# Side-chain swaps in a minibinder for a Cytophagales protein

The target is an N-acetyltransferase domain-containing protein from Cytophagales.

Target sequence: MIRLATEKDLDTINEIYNYEVLNSEYNVDTCAVTSEERLNWFAYHQTKNLPILVKDRGGTGEIIAWASLNEWAAQGGYNKTAEVSIFVDRNVHRQGLGKELLRALMDSGAELGYKVLISRTVKGNTASLKLHQSLNFRYIGIMRRVAFKLGKWVDVQIWQKDLFI

Starting binder: HRPTKAEKKFLRIFRKAQKLFRQLEKEKAANGGSTNSPKGKRLQKKIWKLIRKAFYMIIKYGLNSLSPALDDLYKRTIPVVR

Structure prediction before any mutation:
């Protein structure tokens, strides 16, 4: 079941995220997010109409994936543009889970009036590449060596999805 | 115009958060640019609780005109890379 996140989901959201922070070159963040920090992140998203979605396994409260729209940039001209984040539990190997969740996030963003979604993905993340291609994101370009993670420089690709009707 | 009751309550919380943030900046300067001291950690936790309370007041009372100032303070309290 895909639904909006509640505060009860934040510890699991944070566990999935922080595993990637500590263990993956595909997440360029270098500092684990604390529970207190995640609570403020959640409150900020509520004030900004930035949806946070979770995949709840069978409605049991077991969160196996999550996705959110995030602020793209501060200037008011960007108010109809959001950045996509999507994370799947490392122990879950379900085909189409990322696609299902990203499609739901795109639909939620469109209903809320967003017109453009931006995604940044580390080069070499084949799952992310296939995901963006499967939902017809347009490749914009690559920023070479813009982040340093796990002892090496990484390239970051930029993808765009238009939600105009 | 005089602020409403809800606006006065928000401003008291917001100003308290600003005061604690200035104390956090002093602790950071005294601690080699880090907020990881025991005092820095306590200040940061208090600041974040006040900011969170203020975010929910914006939602509850429709205080959208006050959101930009709170957003700015919030962003100054988080790590740059997120």
């Amino acid at each position: 079941m895909i639904r909006l996140a509640t505060e009860k989901d934040l510890d699991t959201i944070n566990e999935i995220y922080n595993y990637e922070v500590l263990n993956s070159e595909y997440n360029v963040d270098t500092c684990a997010v604390t529970s207190e920090e995640r609570l403020n992140w959640f409150a900020y998203h509520q004030t900004k109409n930035l949806p946070i979605l979770v995949k709840d396994r069978g409605g049991t409260g077991e969160i196996i994936a999550w996705a959110s729209l995030n602020e793209w940039a501060a200037q008011g001209g960007y108010n109809k543009t959001a950045e996509v984040s999507i994370f799947v539990d490392r122990n879950v190997h379900r085909q189409g889970l990322g696609k299902e969740l990203l499609r739901a996030l795109m639909d939620s963003g469109a209903e809320l009036g967003y017109k453009v979604l931006i995604s940044r993905t580390v080069k070499g993340n084949t799952a992310s590449l296939k995901l963006h291609q499967s939902l017809n994101f347009r490749y914009i370009g690559i920023m070479r060596r813009v982040a340093f993670k796990l002892g090496k420089w990484v390239d970051v690709q930029i993808w765009q999805k238009d939600l105009f009707i | 115009h005089r602020p409403t009751k809800a606006e006065k309550k928000f401003l008291r919380i917001f100003r308290k958060a600003q005061k604690l943030f200035r104390q956090l900046e002093k602790e950071k300067a005294a601690n080699g640019g880090s907020t990881n001291s025991p005092k820095g950690k306590r200040l940061q936790k208090k600041i974040w609780k006040l900011i969170r309370k203020a975010f929910y007041m914006i939602i509850k009372y429709g205080l959208n005109s006050l959101s930009p100032a709170l957003d700015d303070l919030y962003k100054r309290t988080i790590p740059v890379v997120r």

However plausible they look, all structures and binding effects here are computed, not measured.

## V81K

Can I order V81K without worrying about losing binding?

Prediction: Yes, binding should improve. The binder's Val81, on helix 3, makes no lasting target contact. Lysine reaches the target's Asp29 and Cys31 and forms a salt bridge with Asp29, which probably explains the gain. This variant becomes the working design.

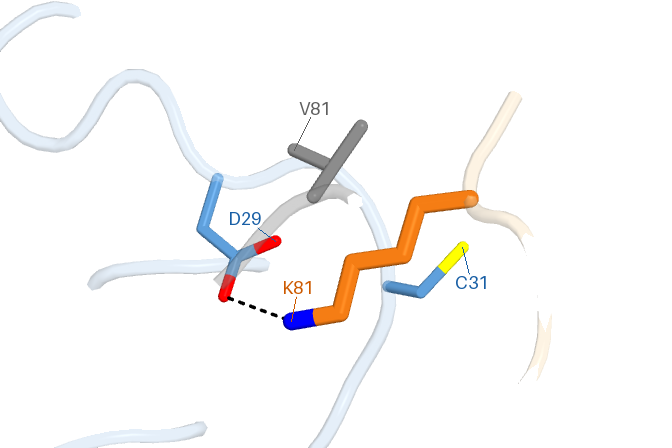
V81K beside the target's Asp29 and Cys31, with the old side chain gray, the new one orange and target residues blue. The close-ups each come from a single predicted structure, whose polar contacts are dashed; a bond that most other predictions lack is treated as absent in the text.

## P3M

How does P3M compare with the working design in affinity?

Prediction: It matches closely. Neither proline nor methionine engages the target from this binder loop. The binder's Ser67 loses its hydrogen bond to the target's Lys48 at no apparent cost. Pro3 stays.

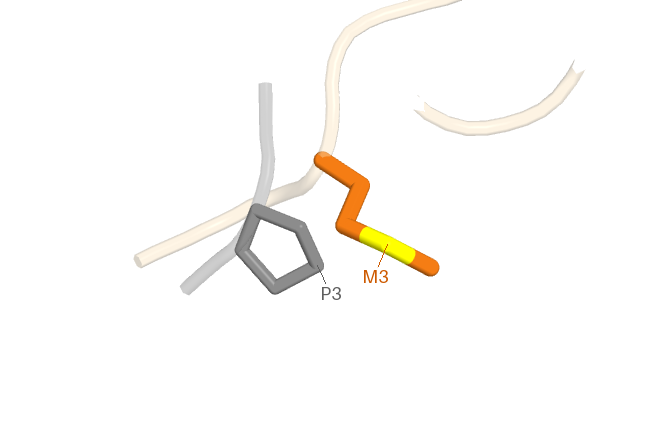
P3M, with no target residue near enough to draw.

## V80L

Does V80L make the binder stickier?

Prediction: No, far less sticky. Neither side chain holds a target contact from helix 3. However, the binder's Lys81 leaves the target's Cys31, and its Lys75 stops hydrogen bonding to the target's Tyr44. Leucine may unsettle the helix, but these changes hardly explain so large a drop. Val80 stays.

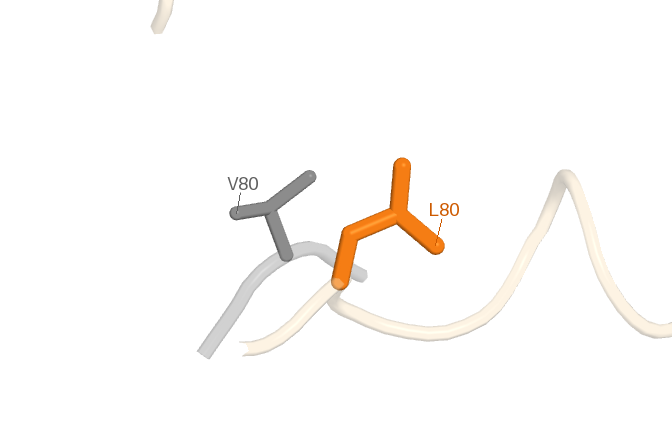
V80L, with no target residue close enough to show.

## I51T and Y74F

Do I51T and Y74F together sacrifice binding strength?

Prediction: Yes, severely, and no reliable bound arrangement emerges. In the working design, Ile51 on helix 2 grazes the target's Asn40. The binder's Tyr74 lies against the target's Asn40 and Tyr44 and hydrogen bonds to the backbone of Trp41. Phenylalanine lacks the hydroxyl, while threonine offers less nonpolar bulk. Either could matter, and both are dropped.

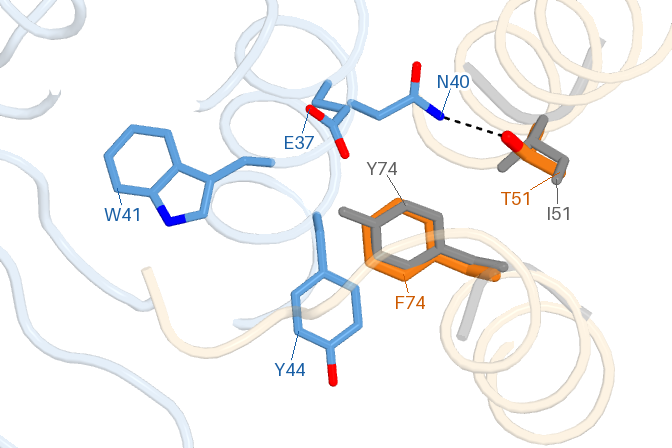
I51T and Y74F near the target's Glu37, Asn40, Trp41 and Tyr44.

## I51Q

Is the I51Q variant a better binder than the working design?

Prediction: No, it is much poorer. Glutamine turns a light touch on the target's Asn40 into a hydrogen bond, while the binder's Ser67 and Lys75 lose theirs. Both polar replacements at position 51 appear in much weaker variants, so isoleucine may support the binder's own packing. Ile51 stays.

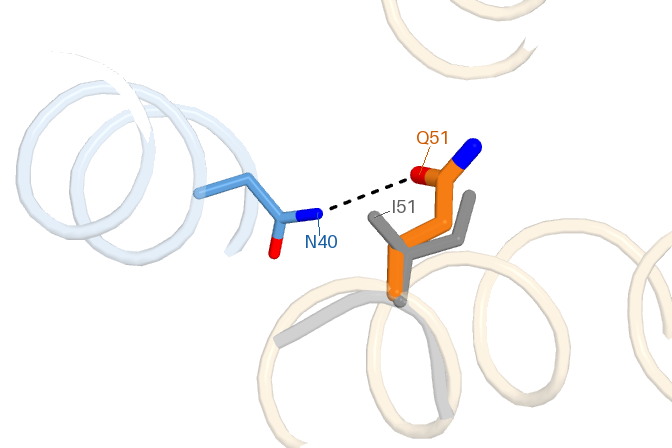
I51Q beside the target's Asn40.

## Y56F and P79H

Can I order Y56F with P79H without losing binding?

Prediction: Yes, binding should hold steady. On helix 2, Tyr56 hydrogen bonds to the target's Glu7 and rests on Ala43, whereas phenylalanine only brushes Glu7. Binder position 79 has no stable contact either way. New contacts may compensate, including a salt bridge from the binder's Lys81 to the target's Glu37. Neither swap is kept.

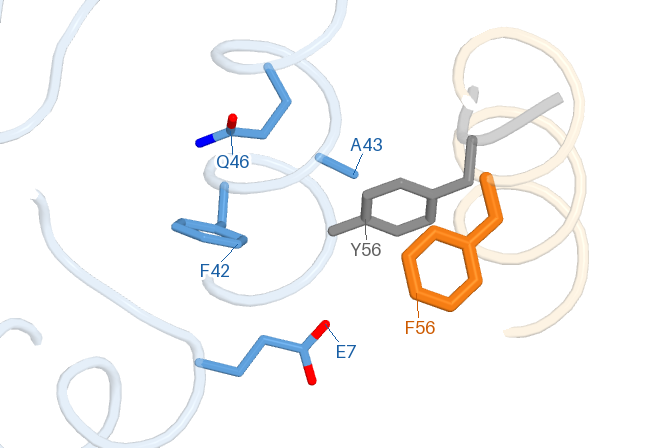
Y56F near the target's Glu7, Phe42, Ala43 and Gln46.

## K75R

How does the affinity of K75R compare with the working design's?

Prediction: It falls short. Like lysine, arginine reaches from helix 3 to hydrogen bond with the target's Tyr44 and pair with its Glu71. It adds contact with the target's Ala74 but brings positive charge close to the target's Lys48. Repulsion may outweigh the extra packing. Lys75 stays.

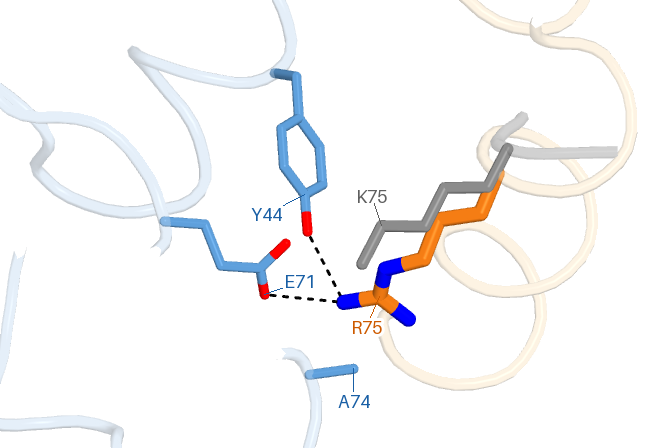
K75R with the target's Tyr44, Glu71 and Ala74.

## D71E and K75S

Do D71E and K75S make the binder stickier?

Prediction: No, much less sticky. Like the binder's Asp71, glutamate lies against the target's Tyr44 and forms a salt bridge with Lys48, against which it now also packs. The short, neutral serine loses Lys75's links to the target's Tyr44 and Glu71. That loss is a plausible cause, though the swaps are not tested singly. Neither is kept.

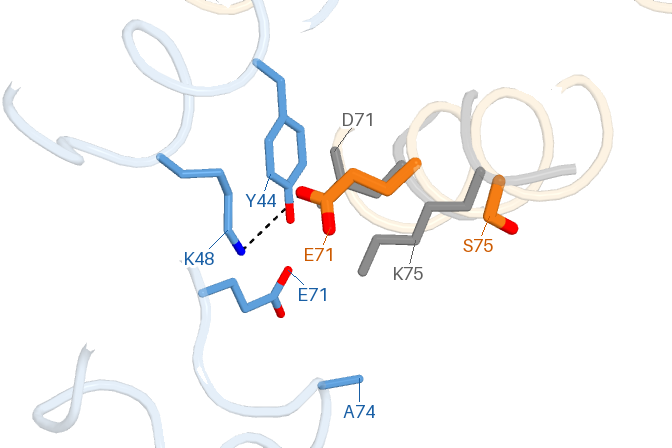
D71E and K75S with the target's Tyr44, Lys48, Glu71 and Ala74.

## I59V and D71E

Does pairing I59V with D71E sacrifice binding strength?

Prediction: Yes, strength is lost. Valine on helix 2 keeps isoleucine's contacts with the target's Gln46 and Thr47, though with less bulk. Glutamate again preserves the salt bridge to the target's Lys48. Both variants carrying D71E decline, so its extra length may fit poorly, but valine could also contribute. Both swaps are dropped.

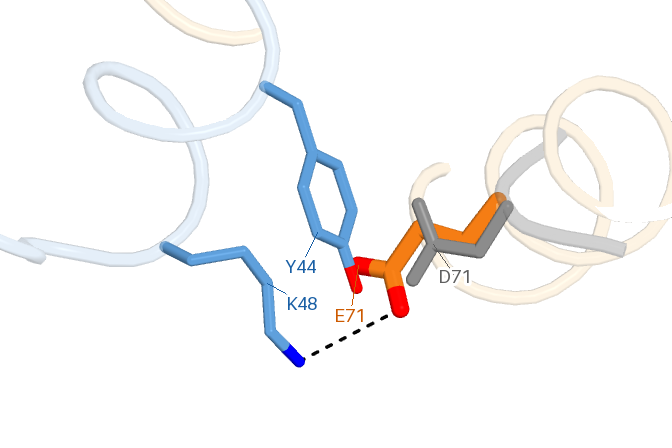
D71E beside the target's Tyr44 and Lys48.

## A6P and P79S

Is the variant with A6P and P79S a better binder than the working design?

Prediction: Yes, it is the better binder. Neither position, on binder helices 1 and 3, steadily touches the target before or after. Elsewhere, the binder's Arg52 gains a salt bridge to the target's Glu7, and the binder's Ile58 settles against the target's Thr47. Arg52 also trades its earlier contacts with the target's Asn40 for a backbone hydrogen bond, and the binder's Lys75 loses its bond to the target's Tyr44.

Proline restricts backbone shape, so adding one and removing another may adjust how the helices sit. Neither swap can take sole credit, and both join V81K in the working design.

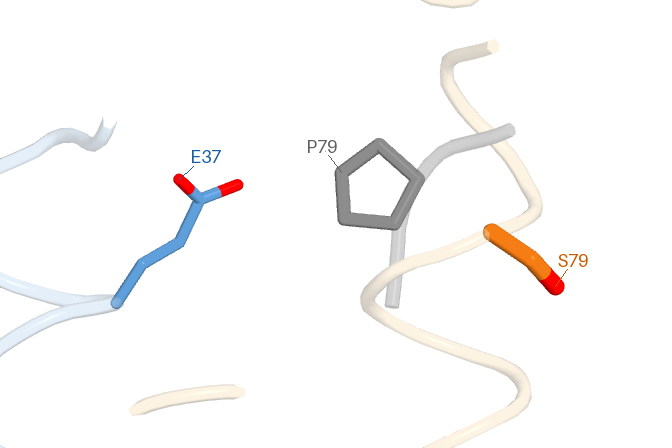
P79S near the target's Glu37.

## I59N and S67R

Can I order I59N with S67R without losing binding?

Prediction: No, binding likely drops sharply. Asparagine gives up isoleucine's packing on the target's Gln46 and Thr47, and arginine loses serine's hydrogen bond to the target's Lys48. Each merely skims Thr47. The binder's Tyr56 and Ile58 lose contacts too, suggesting that this end of the interface loosens. Neither swap is kept.

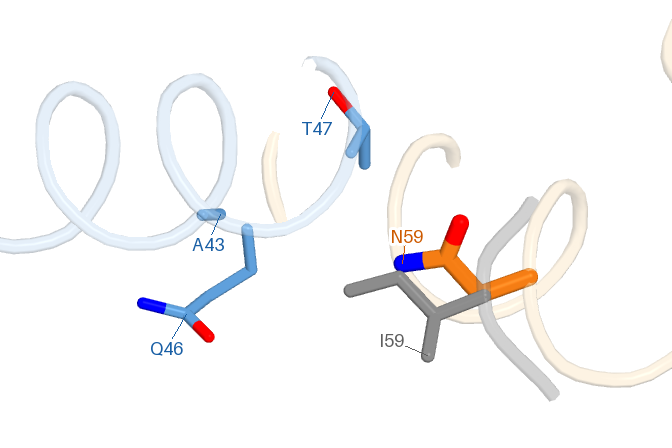
I59N near the target's Ala43, Gln46 and Thr47.

## D71R and K81R

How does the variant with D71R and K81R compare in affinity?

Prediction: It falls far short, with no trustworthy binding position. In the working design, Asp71 pairs with the target's Lys48, and the binder's Lys81 now pairs with the target's Glu37. K81R keeps its charge, while D71R puts a positive group where it could repel Lys48. The reversal is the likelier cause, though it is not isolated. Both are dropped.

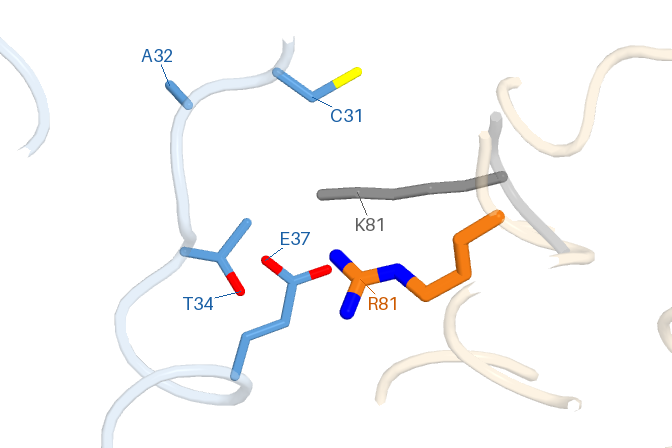
K81R, overlaid on the earlier design's pose, near the target's Cys31, Ala32, Thr34 and Glu37.

## R82T

Does R82T make the binder stickier?

Prediction: No, about equally sticky. The binder's terminal Arg82 forms a salt bridge with the target's Asp29 and lies against Cys31, and threonine keeps neither contact. Interactions from a mobile chain end may be worth little. Arg82 stays.

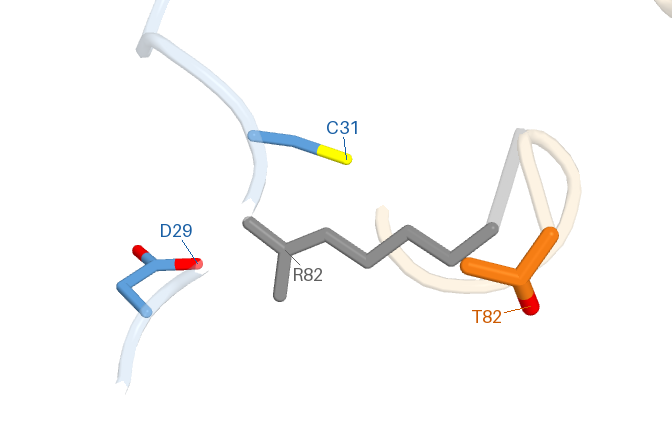
R82T near the target's Asp29 and Cys31.

## F55I

Does F55I sacrifice binding strength?

Prediction: Yes, binding weakens. From helix 2, phenylalanine spans the target's Ala43, Tyr44 and Thr47, while isoleucine reaches only the first two. The binder's Ile58 also leaves the target's Thr47, and its Ile59 leaves the target's Gln46. The broad ring seems to fill this patch better, so Phe55 stays.

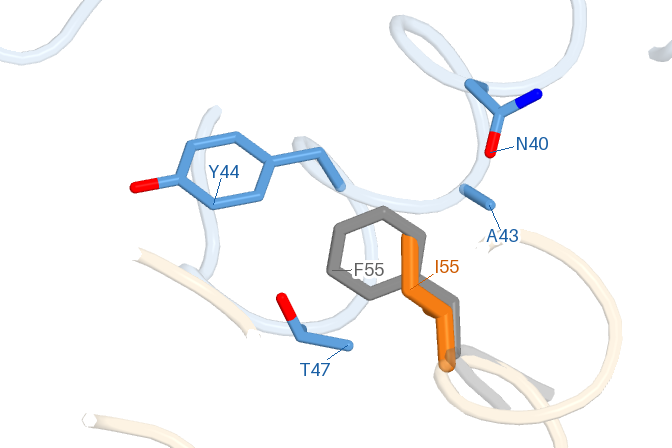
F55I with the target's Asn40, Ala43, Tyr44 and Thr47.

## I59Q

Is the I59Q variant a better binder than the working design?

Prediction: No, it is poorer. Glutamine only grazes the target's Gln46 and Thr47, where isoleucine packs, and the binder's Tyr56 slips off the target's Ala43. Together with the valine and asparagine variants, this suggests that the site needs both nonpolar character and enough bulk. Ile59 stays.

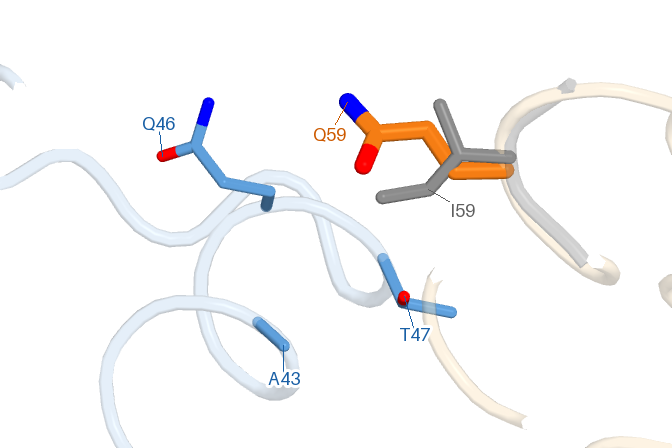
I59Q near the target's Ala43, Gln46 and Thr47.

## The design with A6P, P79S and V81K

The best design overall carries these three swaps and is predicted to bind far better than the starting one, with a confidently modelled interface.

Final binder: HRPTKPEKKFLRIFRKAQKLFRQLEKEKAANGGSTNSPKGKRLQKKIWKLIRKAFYMIIKYGLNSLSPALDDLYKRTISVKR

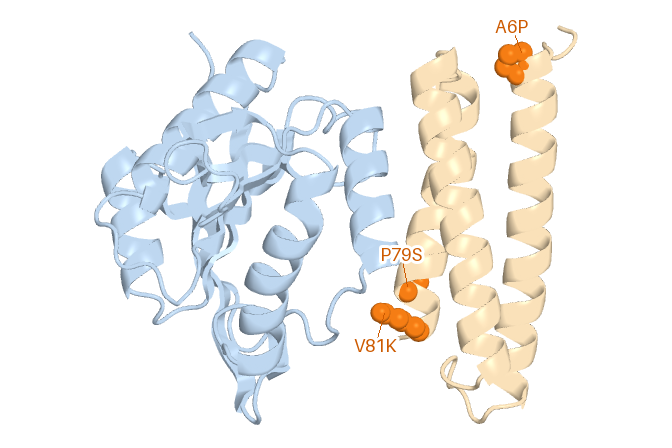
The final complex, with the target pale blue, the binder pale orange and the A6P, P79S and V81K side chains as orange spheres.

## What this target wants

The predictions favor aromatic and nonpolar side chains along the target helix from Glu36 to Lys48. The binder's Trp48, never swapped, covers the target's Glu36, Glu37 and Asn40. Further along, the binder's Phe55, Ile58 and Ile59 gather around the target's Thr47, while its Tyr74 lies against the target's Asn40, Trp41 and Tyr44. Position 55 appears to need a broad ring, and position 59 a full-sized nonpolar side chain.

Around this packing, the models favor matched charges. The binder's Asp71 pairs with the target's Lys48, and its Arg52, Lys75 and Lys81 pair with the target's Glu7, Glu71 and Glu37, respectively. The binder's Arg82 seems dispensable.

The predictions argue against polar residues at binder positions 51 and 59, leucine at 80 and added positive charge near the target's Lys48. They also favor keeping Pro6 and Ser79 together, although neither holds a direct target contact.